The target is a bacterial helix-turn-helix transcriptional regulator of the ArsR family.

Target sequence: MDFDKTKNYAREAEILKALGHPVRLKIVAGLLSETCNVKKIWECLELPQATVSQHLALLKSKGIIEGHRTGVEVFYTVISDDARRIVQAVFQLSNPL

Starting antibody Fv, numbered sequentially along each chain: VH: QVQLVQSGAEVKKPGSSVKVSCKASGGIYGIIYLSWVRQAPGQGLEWMGWIKLLRGTANYAQKFQGRVIITADESSNTAYMELNSLKSEDTAVYYCAKLRLGFDFSTFKFSFTGFSIWGQGTMVTVSS VL: DIVLTQTPLSLPVSLGDQASISCRSSQSLEDNNGNTNLHWYLQKPGQSPKLLIYKVSNRYSGVPDRFSGSGSGTDFTLKISRVEAEDLGVYFCSQDKTYTSITFGAGTKLELK

Structure prediction before any mutation:
Amino acid sequence: MDFDKTKNYAREAEILKALGHPVRLKIVAGLLSETCNVKKIWECLELPQATVSQHLALLKSKGIIEGHRTGVEVFYTVISDDARRIVQAVFQLSNPL
Amino acid sequence: QVQLVQSGAEVKKPGSSVKVSCKASGGIYGIIYLSWVRQAPGQGLEWMGWIKLLRGTANYAQKFQGRVIITADESSNTAYMELNSLKSEDTAVYYCAKLRLGFDFSTFKFSFTGFSIWGQGTMVTVSS
Amino acid sequence: DIVLTQTPLSLPVSLGDQASISCRSSQSLEDNNGNTNLHWYLQKPGQSPKLLIYKVSNRYSGVPDRFSGSGSGTDFTLKISRVEAEDLGVYFCSQDKTYTSITFGAGTKLELK
Repeated sequence: MDFDKTKNYAREAEILKALGHPVRLKIVAGLLSETCNVKKIWECLELPQATVSQHLALLKSKGIIEGHRTGVEVFYTVISDDARRIVQAVFQLSNPL
Repeated sequence: QVQLVQSGAEVKKPGSSVKVSCKASGGIYGIIYLSWVRQAPGQGLEWMGWIKLLRGTANYAQKFQGRVIITADESSNTAYMELNSLKSEDTAVYYCAKLRLGFDFSTFKFSFTGFSIWGQGTMVTVSS
Repeated sequence: DIVLTQTPLSLPVSLGDQASISCRSSQSLEDNNGNTNLHWYLQKPGQSPKLLIYKVSNRYSGVPDRFSGSGSGTDFTLKISRVEAEDLGVYFCSQDKTYTSITFGAGTKLELK
């Protein structure tokens, strides 16, 4: 039974730190939700647009989300599988398997 | 903006297999779950299974377990449904459909909220 | 599997009528977290199904307010307050209570008298 002693957990720790904020956790949950307009996610969160924009920039810088341009609009998706798993573990599916 | 475009109609002999493709085009980001649903002529809808497009976990309806294989190519955002050991009763229109995910900020729970986008359907005819 | 029984199977109407379609499940569709995982679709002739109502009573984007859903437990209803020609077709209910077993009702054909 072999263990990889060279594995670095710094990436996982950075993701956990980025998600360790109430607003950022809500943003990621909202981006995973399709019942919230991603162009206006701050309205779903009932938060000022400027506040949400600051947290989006941080999440993007940590590789948790990615911006996509469709015409003149930019929308965000969650690209970190670890972030998605963490958020779905924290905010469980209503009907777990 | 997301559109699901399926491969063309197929005619197959009993005992053979069919593989139908479903490409998510347009705004491809945000599709997490893709399902296959079939409809025999003049009949209702029958769910076959879903796949999680990113990181590729598939889940099958019990009726099709062992006969259906659902896969995805994440680089092209294309899902595939392969149905083996075809019988005449497998004659149907096969749809791919995006399974919509919602989050409730008051209960802090995710849930499925229906099939929001459907492909155009692929007719598969199984005859001798 | 959870069986969904729709009634009636055929519903003849005149344009402007109110229509009511029933969906009954073999077991409660309420989960331990307060969700009721019942949805409604319309399939017009020659078309793919389209989502109308999700989670009992929520209208999907672009669905006219003449469509309403209600119910709880095992009994659910879709109502159309004033039927229009574009509303004709087959209506399906569906459930996804467990996420691993999704089922549909047999359908209700809304058609002109």

All structures here are modeled, so every effect on binding is a prediction rather than a measurement.

The first trial is heavy-chain F110R. In CDR-H3, Phe110 rests against the target's Ala29, Leu32, Val87, Gln88, Phe91 and Leu93, while its backbone hydrogen-bonds to Gln92 and Ser94. Does the replacement loosen the binder's hold?

Yes, the predicted hold is reduced, and no reliable complex emerges. This largely nonpolar patch probably offers little to compensate for burying a charge. The starting design remains the template, the best so far, on which each trial builds.

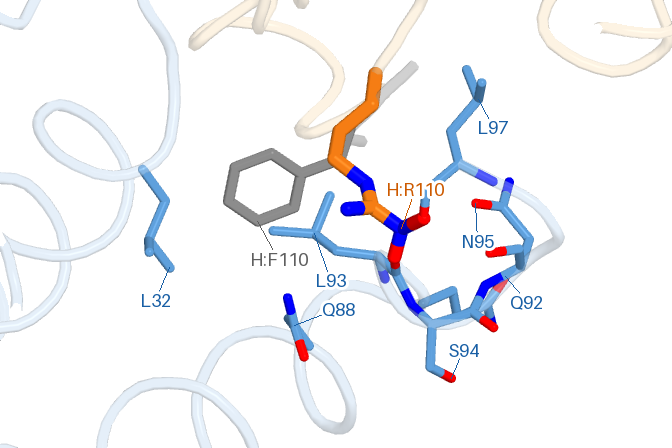
Heavy-chain F110R near the target's Leu32, Gln88 and Leu93, with the old side chain gray, the new one orange and target residues blue. The close-ups each come from a single predicted structure, whose polar contacts are dashed; only those that persist from model to model count as bonds in the text.

Next comes heavy-chain F105L with light-chain T98N+T100F. Phe105, in CDR-H3, lies against the target's Gly30, Cys44 and Leu45. In CDR-L3, Thr98 grazes the target's Asn95 and Thr100 has no lasting contact. If only variants that improve binding are worth keeping, does this one qualify?

It doesn't; predicted binding goes down, and the model cannot place the binder with confidence. Leucine may cover the surface around Gly30 less well than a flat ring, but the light-chain replacements could also be responsible.

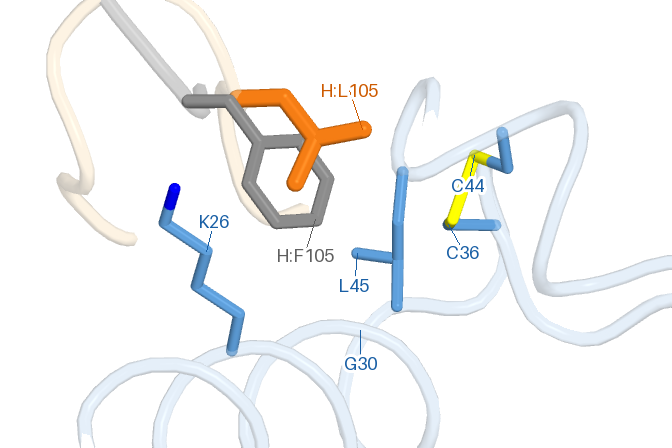
Heavy-chain F105L beside the target's Gly30, Cys44 and Leu45.

Heavy-chain F105L now comes with light-chain D31G+K97R. Asp31, in CDR-L1, brushes the target's Ser94, while Lys97, in CDR-L3, makes no consistent contact. What is the binding outcome?

A predicted reduction, again without a dependable pose. Losing the Phe105 ring is common to both combinations, making it the natural suspect, though neither isolates it.

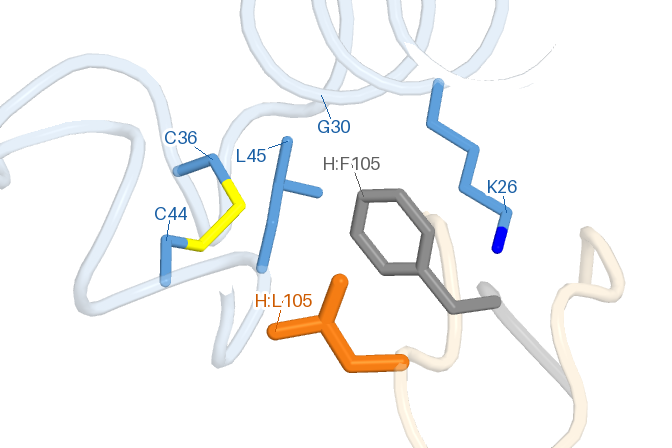
Heavy-chain F105L with the target's Lys26, Gly30, Cys36, Cys44 and Leu45.

Light-chain Asn37, in CDR-L1, has no regular contact with the target. True or false: N37Y strengthens binding?

True, predicted binding improves greatly, and N37Y enters the template. Tyr37 itself only skims the target's Ser94, but heavy-chain Tyr33 now meets the target's Leu93, and light-chain Thr98 its Leu97. The larger ring may help seat the target's C-terminal tail between the antibody chains, since its own contact seems too slight to explain the gain.

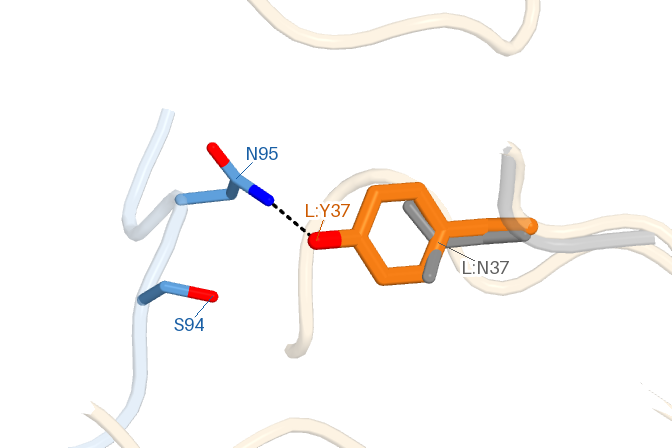
Light-chain N37Y near the target's Ser94 and Asn95, with the old binder laid onto the new pose.

Heavy-chain Ser111, in CDR-H3, lightly touches the target's Leu93 and Ser94. After S111L, how well does the binder bind?

Probably far less well than before, and the model settles on no trustworthy arrangement. A bulkier side chain may be hard to accommodate among this template's neighboring residues, but there are no new contacts to check that against.

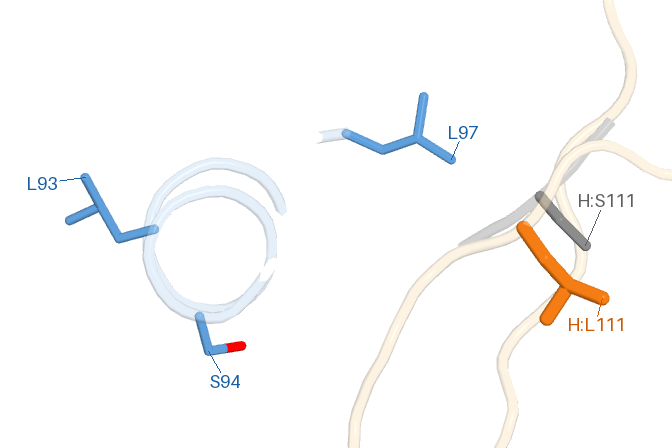
Heavy-chain S111L near the target's Leu93, Ser94 and Leu97.

The next trial combines heavy-chain S111I+T113N with light-chain D31H. Ser111 borders the tail, Thr113 in CDR-H3 leans on the target's Thr35, and Asp31 currently has no stable contact. Is the hold reduced?

Yes, the predicted hold is much weaker. Ile111 touches the tail as lightly as serine did, His31 grazes the target from Ser94 to Leu97, and Asn113 lets go of Thr35. Heavy-chain Arg100 trades a hydrogen bond to the backbone of the target's Glu34 for a salt bridge, and Phe110 loses the target's Leu32. CDR-H3 may be seated less well, though no single replacement can be blamed.

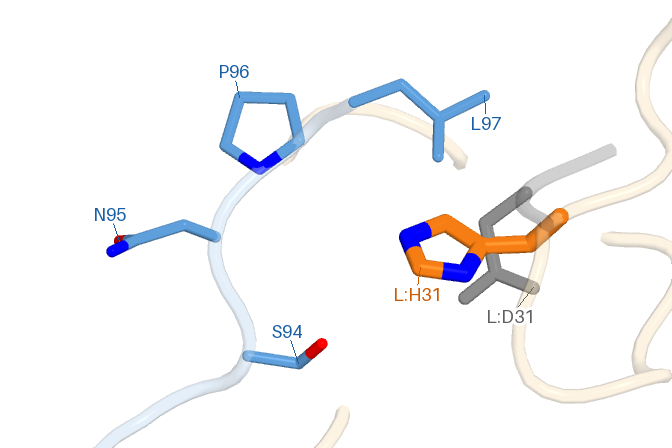
Light-chain D31H beside the target's Ser94, Asn95, Pro96 and Leu97.

Consider heavy-chain Y33A+F110V with light-chain Y54H. Tyr33, in CDR-H1, contacts the target's Leu93, Phe110 occupies its nonpolar patch, and framework residue Tyr54 sits against its Thr35. Does this variant qualify as an improvement?

It doesn't; predicted binding falls sharply and no convincing pose is found. Every replacement shrinks an aromatic side chain at the interface, so lost packing is a plausible shared cause.

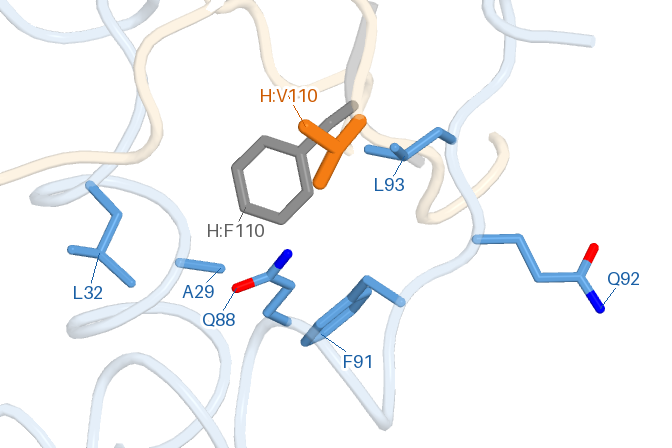
Heavy-chain F110V among the target's Ala29, Leu32, Phe91 and Leu93.

Heavy-chain F110Y adds a hydroxyl to the ring that contacts the target's Ala29, Leu32, Phe91 and Leu93. What happens to binding?

A large predicted reduction. Tyr110 keeps the backbone bonds, presses on the target's Val87, Phe91 and Leu93, and hydrogen-bonds to the backbone of Ala29. However, it no longer packs against Ala29 or Leu32. The new bond probably fails to repay the cost of burying a polar group and shifting the ring.

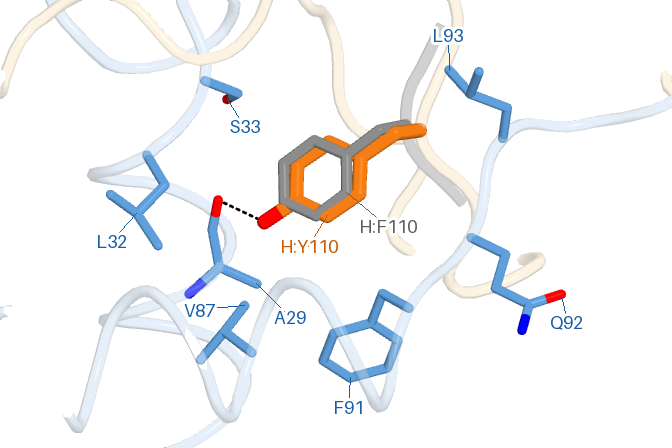
Heavy-chain F110Y with the target's Ala29, Leu32, Val87, Phe91 and Leu93.

Now take heavy-chain Y29L+L54I with light-chain Y99F. Tyr29, in CDR-H1, covers the target's Thr77, Val78 and Ile79, and Leu54, in CDR-H2, brushes its Arg84. Tyr99, in CDR-L3, lies along its Leu93, Ser94 and Asn95. True or false: the combination strengthens binding?

False; predicted binding gets weaker. Leu29 only grazes the target's His68 and Thr77, Ile54 loses touch, and Phe99 shifts to its Asn95 and Pro96. Light-chain Thr98 also leaves the target's Leu97. These small losses may add up, but their shares cannot be separated.

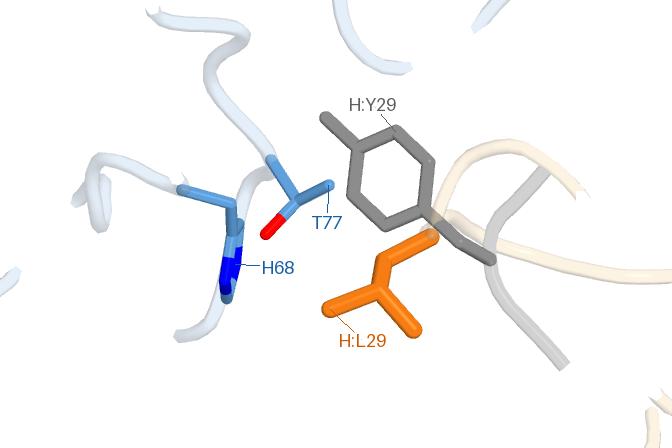
Heavy-chain Y29L near the target's His68 and Thr77, with the old binder laid onto the new pose.

Heavy-chain Phe112, in CDR-H3, rests on the target's Leu93. How well does the binder bind after F112I?

Probably less well than before. Ile112 retains Leu93 and gains a backbone hydrogen bond to the target's Asn95. Elsewhere in the heavy chain, Tyr33 loses Leu93, Arg100 loses its bond to the target's Glu34, and the backbone of Phe103 switches from the target's Ser33 to Thr35. The ring may help brace CDR-H3 in a way that a branched side chain cannot.

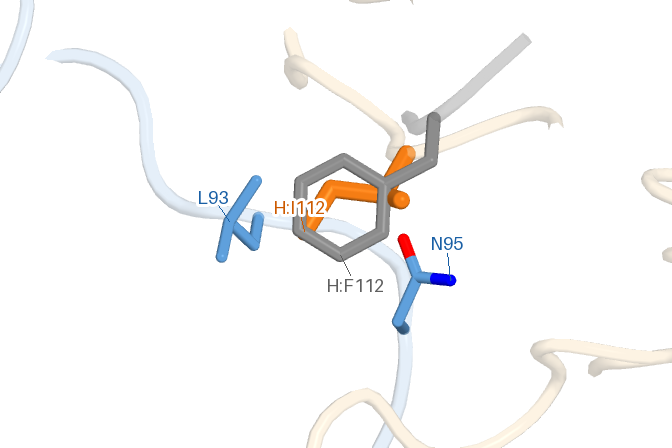
Heavy-chain F112I beside the target's Leu93 and Asn95.

Another trial joins heavy-chain Y29L+F108P to light-chain T98N. Tyr29 lies on the target's strand around Thr77, Phe108 in CDR-H3 contacts its Lys26 and Phe91, and Thr98 meets its Leu97. Does this loosen the hold?

No, the predicted hold is essentially unaffected, and the template stays as it is. Leu29 has no persistent contact, Pro108 keeps Phe91, and Asn98 just reaches the target's Pro96. Either these replacements matter little or their effects cancel.

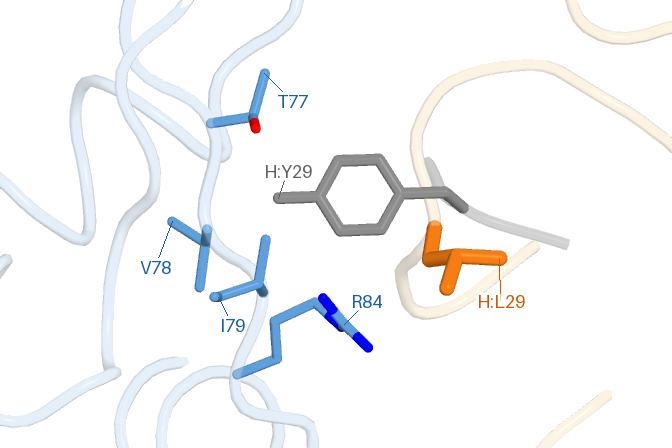
Heavy-chain Y29L near the target's Thr77, Val78, Ile79 and Arg84.

Heavy-chain F108P is then tried alone, removing the aromatic ring that touches the target's Lys26 and Phe91. Does it qualify for keeping?

It qualifies; predicted binding goes up, and F108P joins N37Y in the template. Pro108 gives up Lys26 but still sits against Phe91. Proline restricts the backbone and may steady CDR-H3 in its bound shape. The previous trial's other replacements apparently offset this benefit.

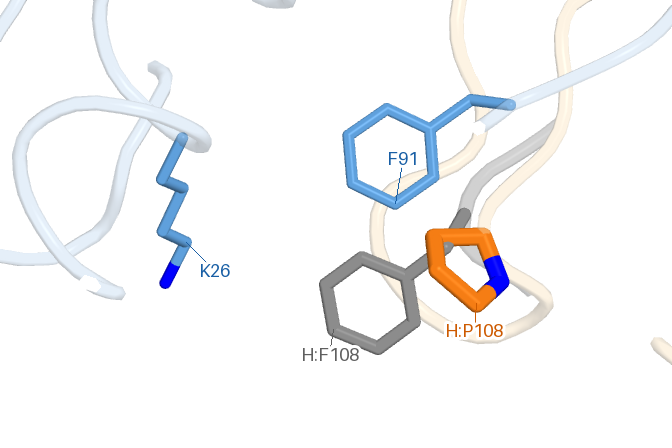
Heavy-chain F108P with the target's Lys26 and Phe91.

Next is heavy-chain Y29E+S111L with light-chain Y99G. In this template Tyr29 has no firm contact, Ser111 skims the target's Leu93 and Ser94, and Tyr99 lies against its Leu93, Ser94 and Asn95. What is the binding outcome?

A predicted improvement, and all three replacements are carried forward. Glu29 lightly touches the target's Thr77, Val78 and Arg84, whose positive charge may suit it, while Leu111 brushes the tail. Gly99 forms a backbone-to-backbone hydrogen bond with the target's Pro96, and heavy-chain Trp50 now meets its Leu97.

Removing the Tyr99 ring may let the tail settle closer and make room for Leu111, which fared badly on an earlier template. Individual credit remains unresolved.

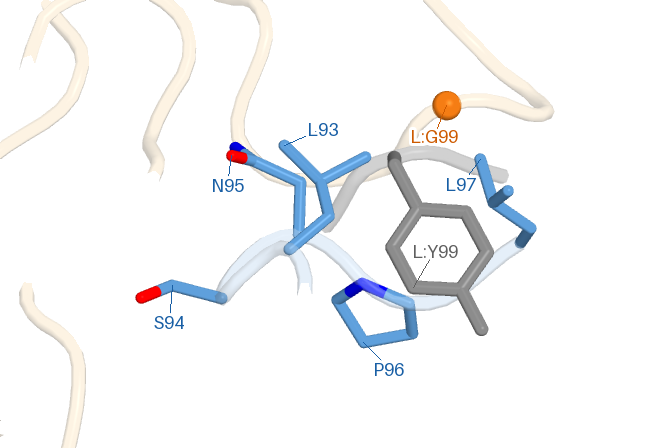
Light-chain Y99G along the target's Leu93, Ser94, Asn95, Pro96 and Leu97.

Heavy-chain L99Y comes with light-chain Y37R+Y54T. Leu99, in CDR-H3, grazes the target's Glu34, while Tyr37 now rests on its Asn95 and Tyr54 on its Thr35. True or false: these replacements strengthen binding?

False; predicted binding gets much weaker. Heavy-chain Tyr99 still only grazes Glu34, and neither Arg37 nor Thr54 keeps a steady contact. Heavy-chain Arg100 also loses its bond to Glu34. The light-chain rings probably support the target's tail and its Thr35 loop, although this trial does not separate the replacements.

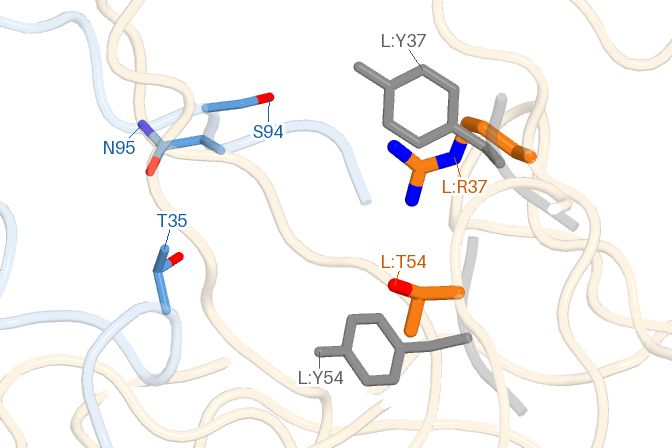
Light-chain Y37R+Y54T near the target's Thr35, Ser94 and Asn95.

Heavy-chain Thr113 fits against the target's Thr35. After T113H, how well does the binder bind?

Probably less well than before. His113 makes only glancing contact with Thr35, while heavy-chain Phe103 and Phe105 lose the target's Ser33 and Cys44, respectively. A new salt bridge from heavy-chain Glu74 to the target's Arg85 does not make up the difference. Threonine's compact, branched shape seems to suit this spot better than histidine or the asparagine tried earlier.

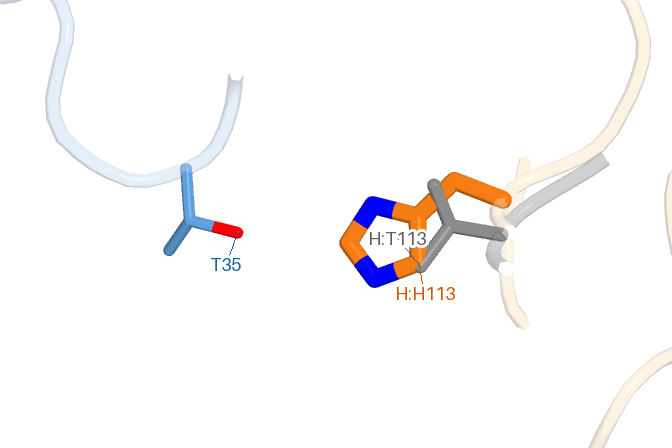
Heavy-chain T113H beside the target's Thr35.

Heavy-chain R100M+F103N+F110M changes CDR-H3 in several places. Arg100 lies against the target's Glu34 and bonds to its backbone. Phe103 contacts the target's Ala29 and Phe91, with a backbone bond to Ser33, and Phe110 fills the patch around Leu32 and Val87. Does the binder lose some of its hold?

Yes, the predicted hold drops steeply, leaving no credible pose. Methionine cannot reproduce arginine's hydrogen bonding, and both rings around the target's Phe91 are gone. Any of these losses could contribute.

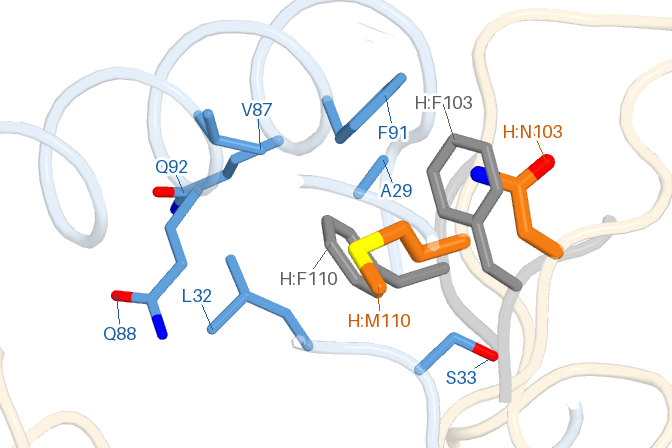
Heavy-chain F103N+F110M among the target's Ala29, Leu32, Val87 and Phe91.

Heavy-chain R100K, on its own, keeps a positive charge where arginine packs and hydrogen-bonds against the target's Glu34. Does it earn a place in the template?

It doesn't; predicted binding goes down. Lys100 still lies against Glu34 but lacks the bond to its backbone. Heavy-chain Phe105 and Thr113 also slip off the target's Cys44 and Thr35. Arginine's reach and hydrogen-bonding geometry appear to matter beyond its charge.

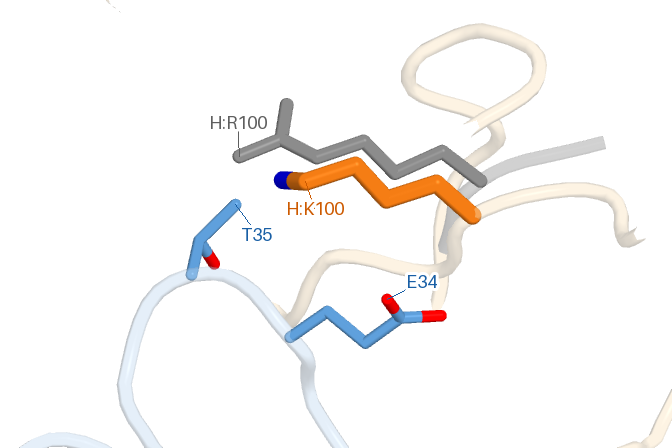
Heavy-chain R100K near the target's Glu34 and Thr35.

Now consider heavy-chain I28L+F110S+F112I. Ile28, in CDR-H1, has no sustained contact. Phe110 touches the target's Leu32, Val87, Gln88, Phe91 and Leu93, and Phe112 its Leu93 and Asn95. What is the outcome?

A large predicted reduction. Leu28 brushes the target's Arg84, and Ile112 keeps Leu93 and a backbone bond to Asn95. Ser110 preserves the backbone bonds to the tail but packs only against Leu93. Emptying the nonpolar patch is a likely cause, though F112I was also unfavorable alone.

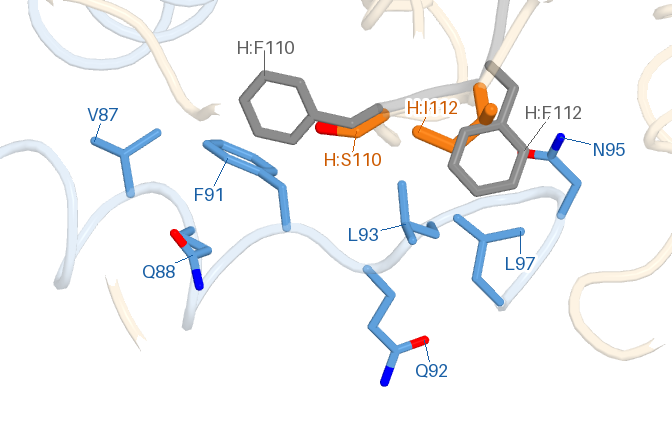
Heavy-chain F110S+F112I with the target's Val87, Phe91, Leu93 and Asn95.

The best design overall carries heavy-chain Y29E+F108P+S111L and light-chain N37Y+Y99G. It has a confidently modeled interface and is predicted to bind far better than the start.

Its sequence: VH: QVQLVQSGAEVKKPGSSVKVSCKASGGIEGIIYLSWVRQAPGQGLEWMGWIKLLRGTANYAQKFQGRVIITADESSNTAYMELNSLKSEDTAVYYCAKLRLGFDFSTPKFLFTGFSIWGQGTMVTVSS VL: DIVLTQTPLSLPVSLGDQASISCRSSQSLEDNNGNTYLHWYLQKPGQSPKLLIYKVSNRYSGVPDRFSGSGSGTDFTLKISRVEAEDLGVYFCSQDKTGTSITFGAGTKLELK

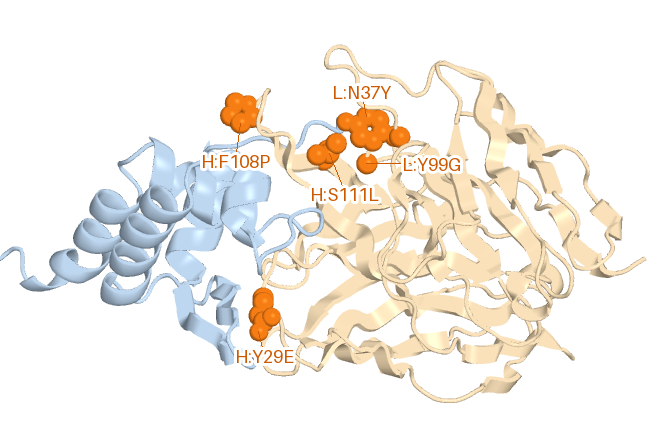
The whole final complex, with the target pale blue, the binder pale orange and side chains that differ from the start as orange spheres.

Against this target, the predictions favor a CDR-H3 that lays nonpolar rings on the helices and pairs its backbone with the tail. Heavy-chain position 110 wants phenylalanine for the patch formed by the target's Leu32, Val87, Phe91 and Leu93. Heavy-chain Phe112 is also worth keeping, as are Phe103 and Phe105, though those two were changed only in combinations. Proline is preferred at heavy-chain 108.

At the target's Glu34 and Thr35, the models favor heavy-chain Arg100 and the compact Thr113, probably supported by light-chain Tyr54. Along the target's tail they favor light-chain Tyr37, and light-chain Gly99 in company with heavy-chain Leu111 and Glu29.

The predictions argue against charge or a hydroxyl at heavy-chain 110, against adding bulk at heavy-chain 111 alone, and against trusting look-alike replacements such as lysine for arginine. A new hydrogen bond or salt bridge is not expected to help if it comes at the cost of the fit around CDR-H3.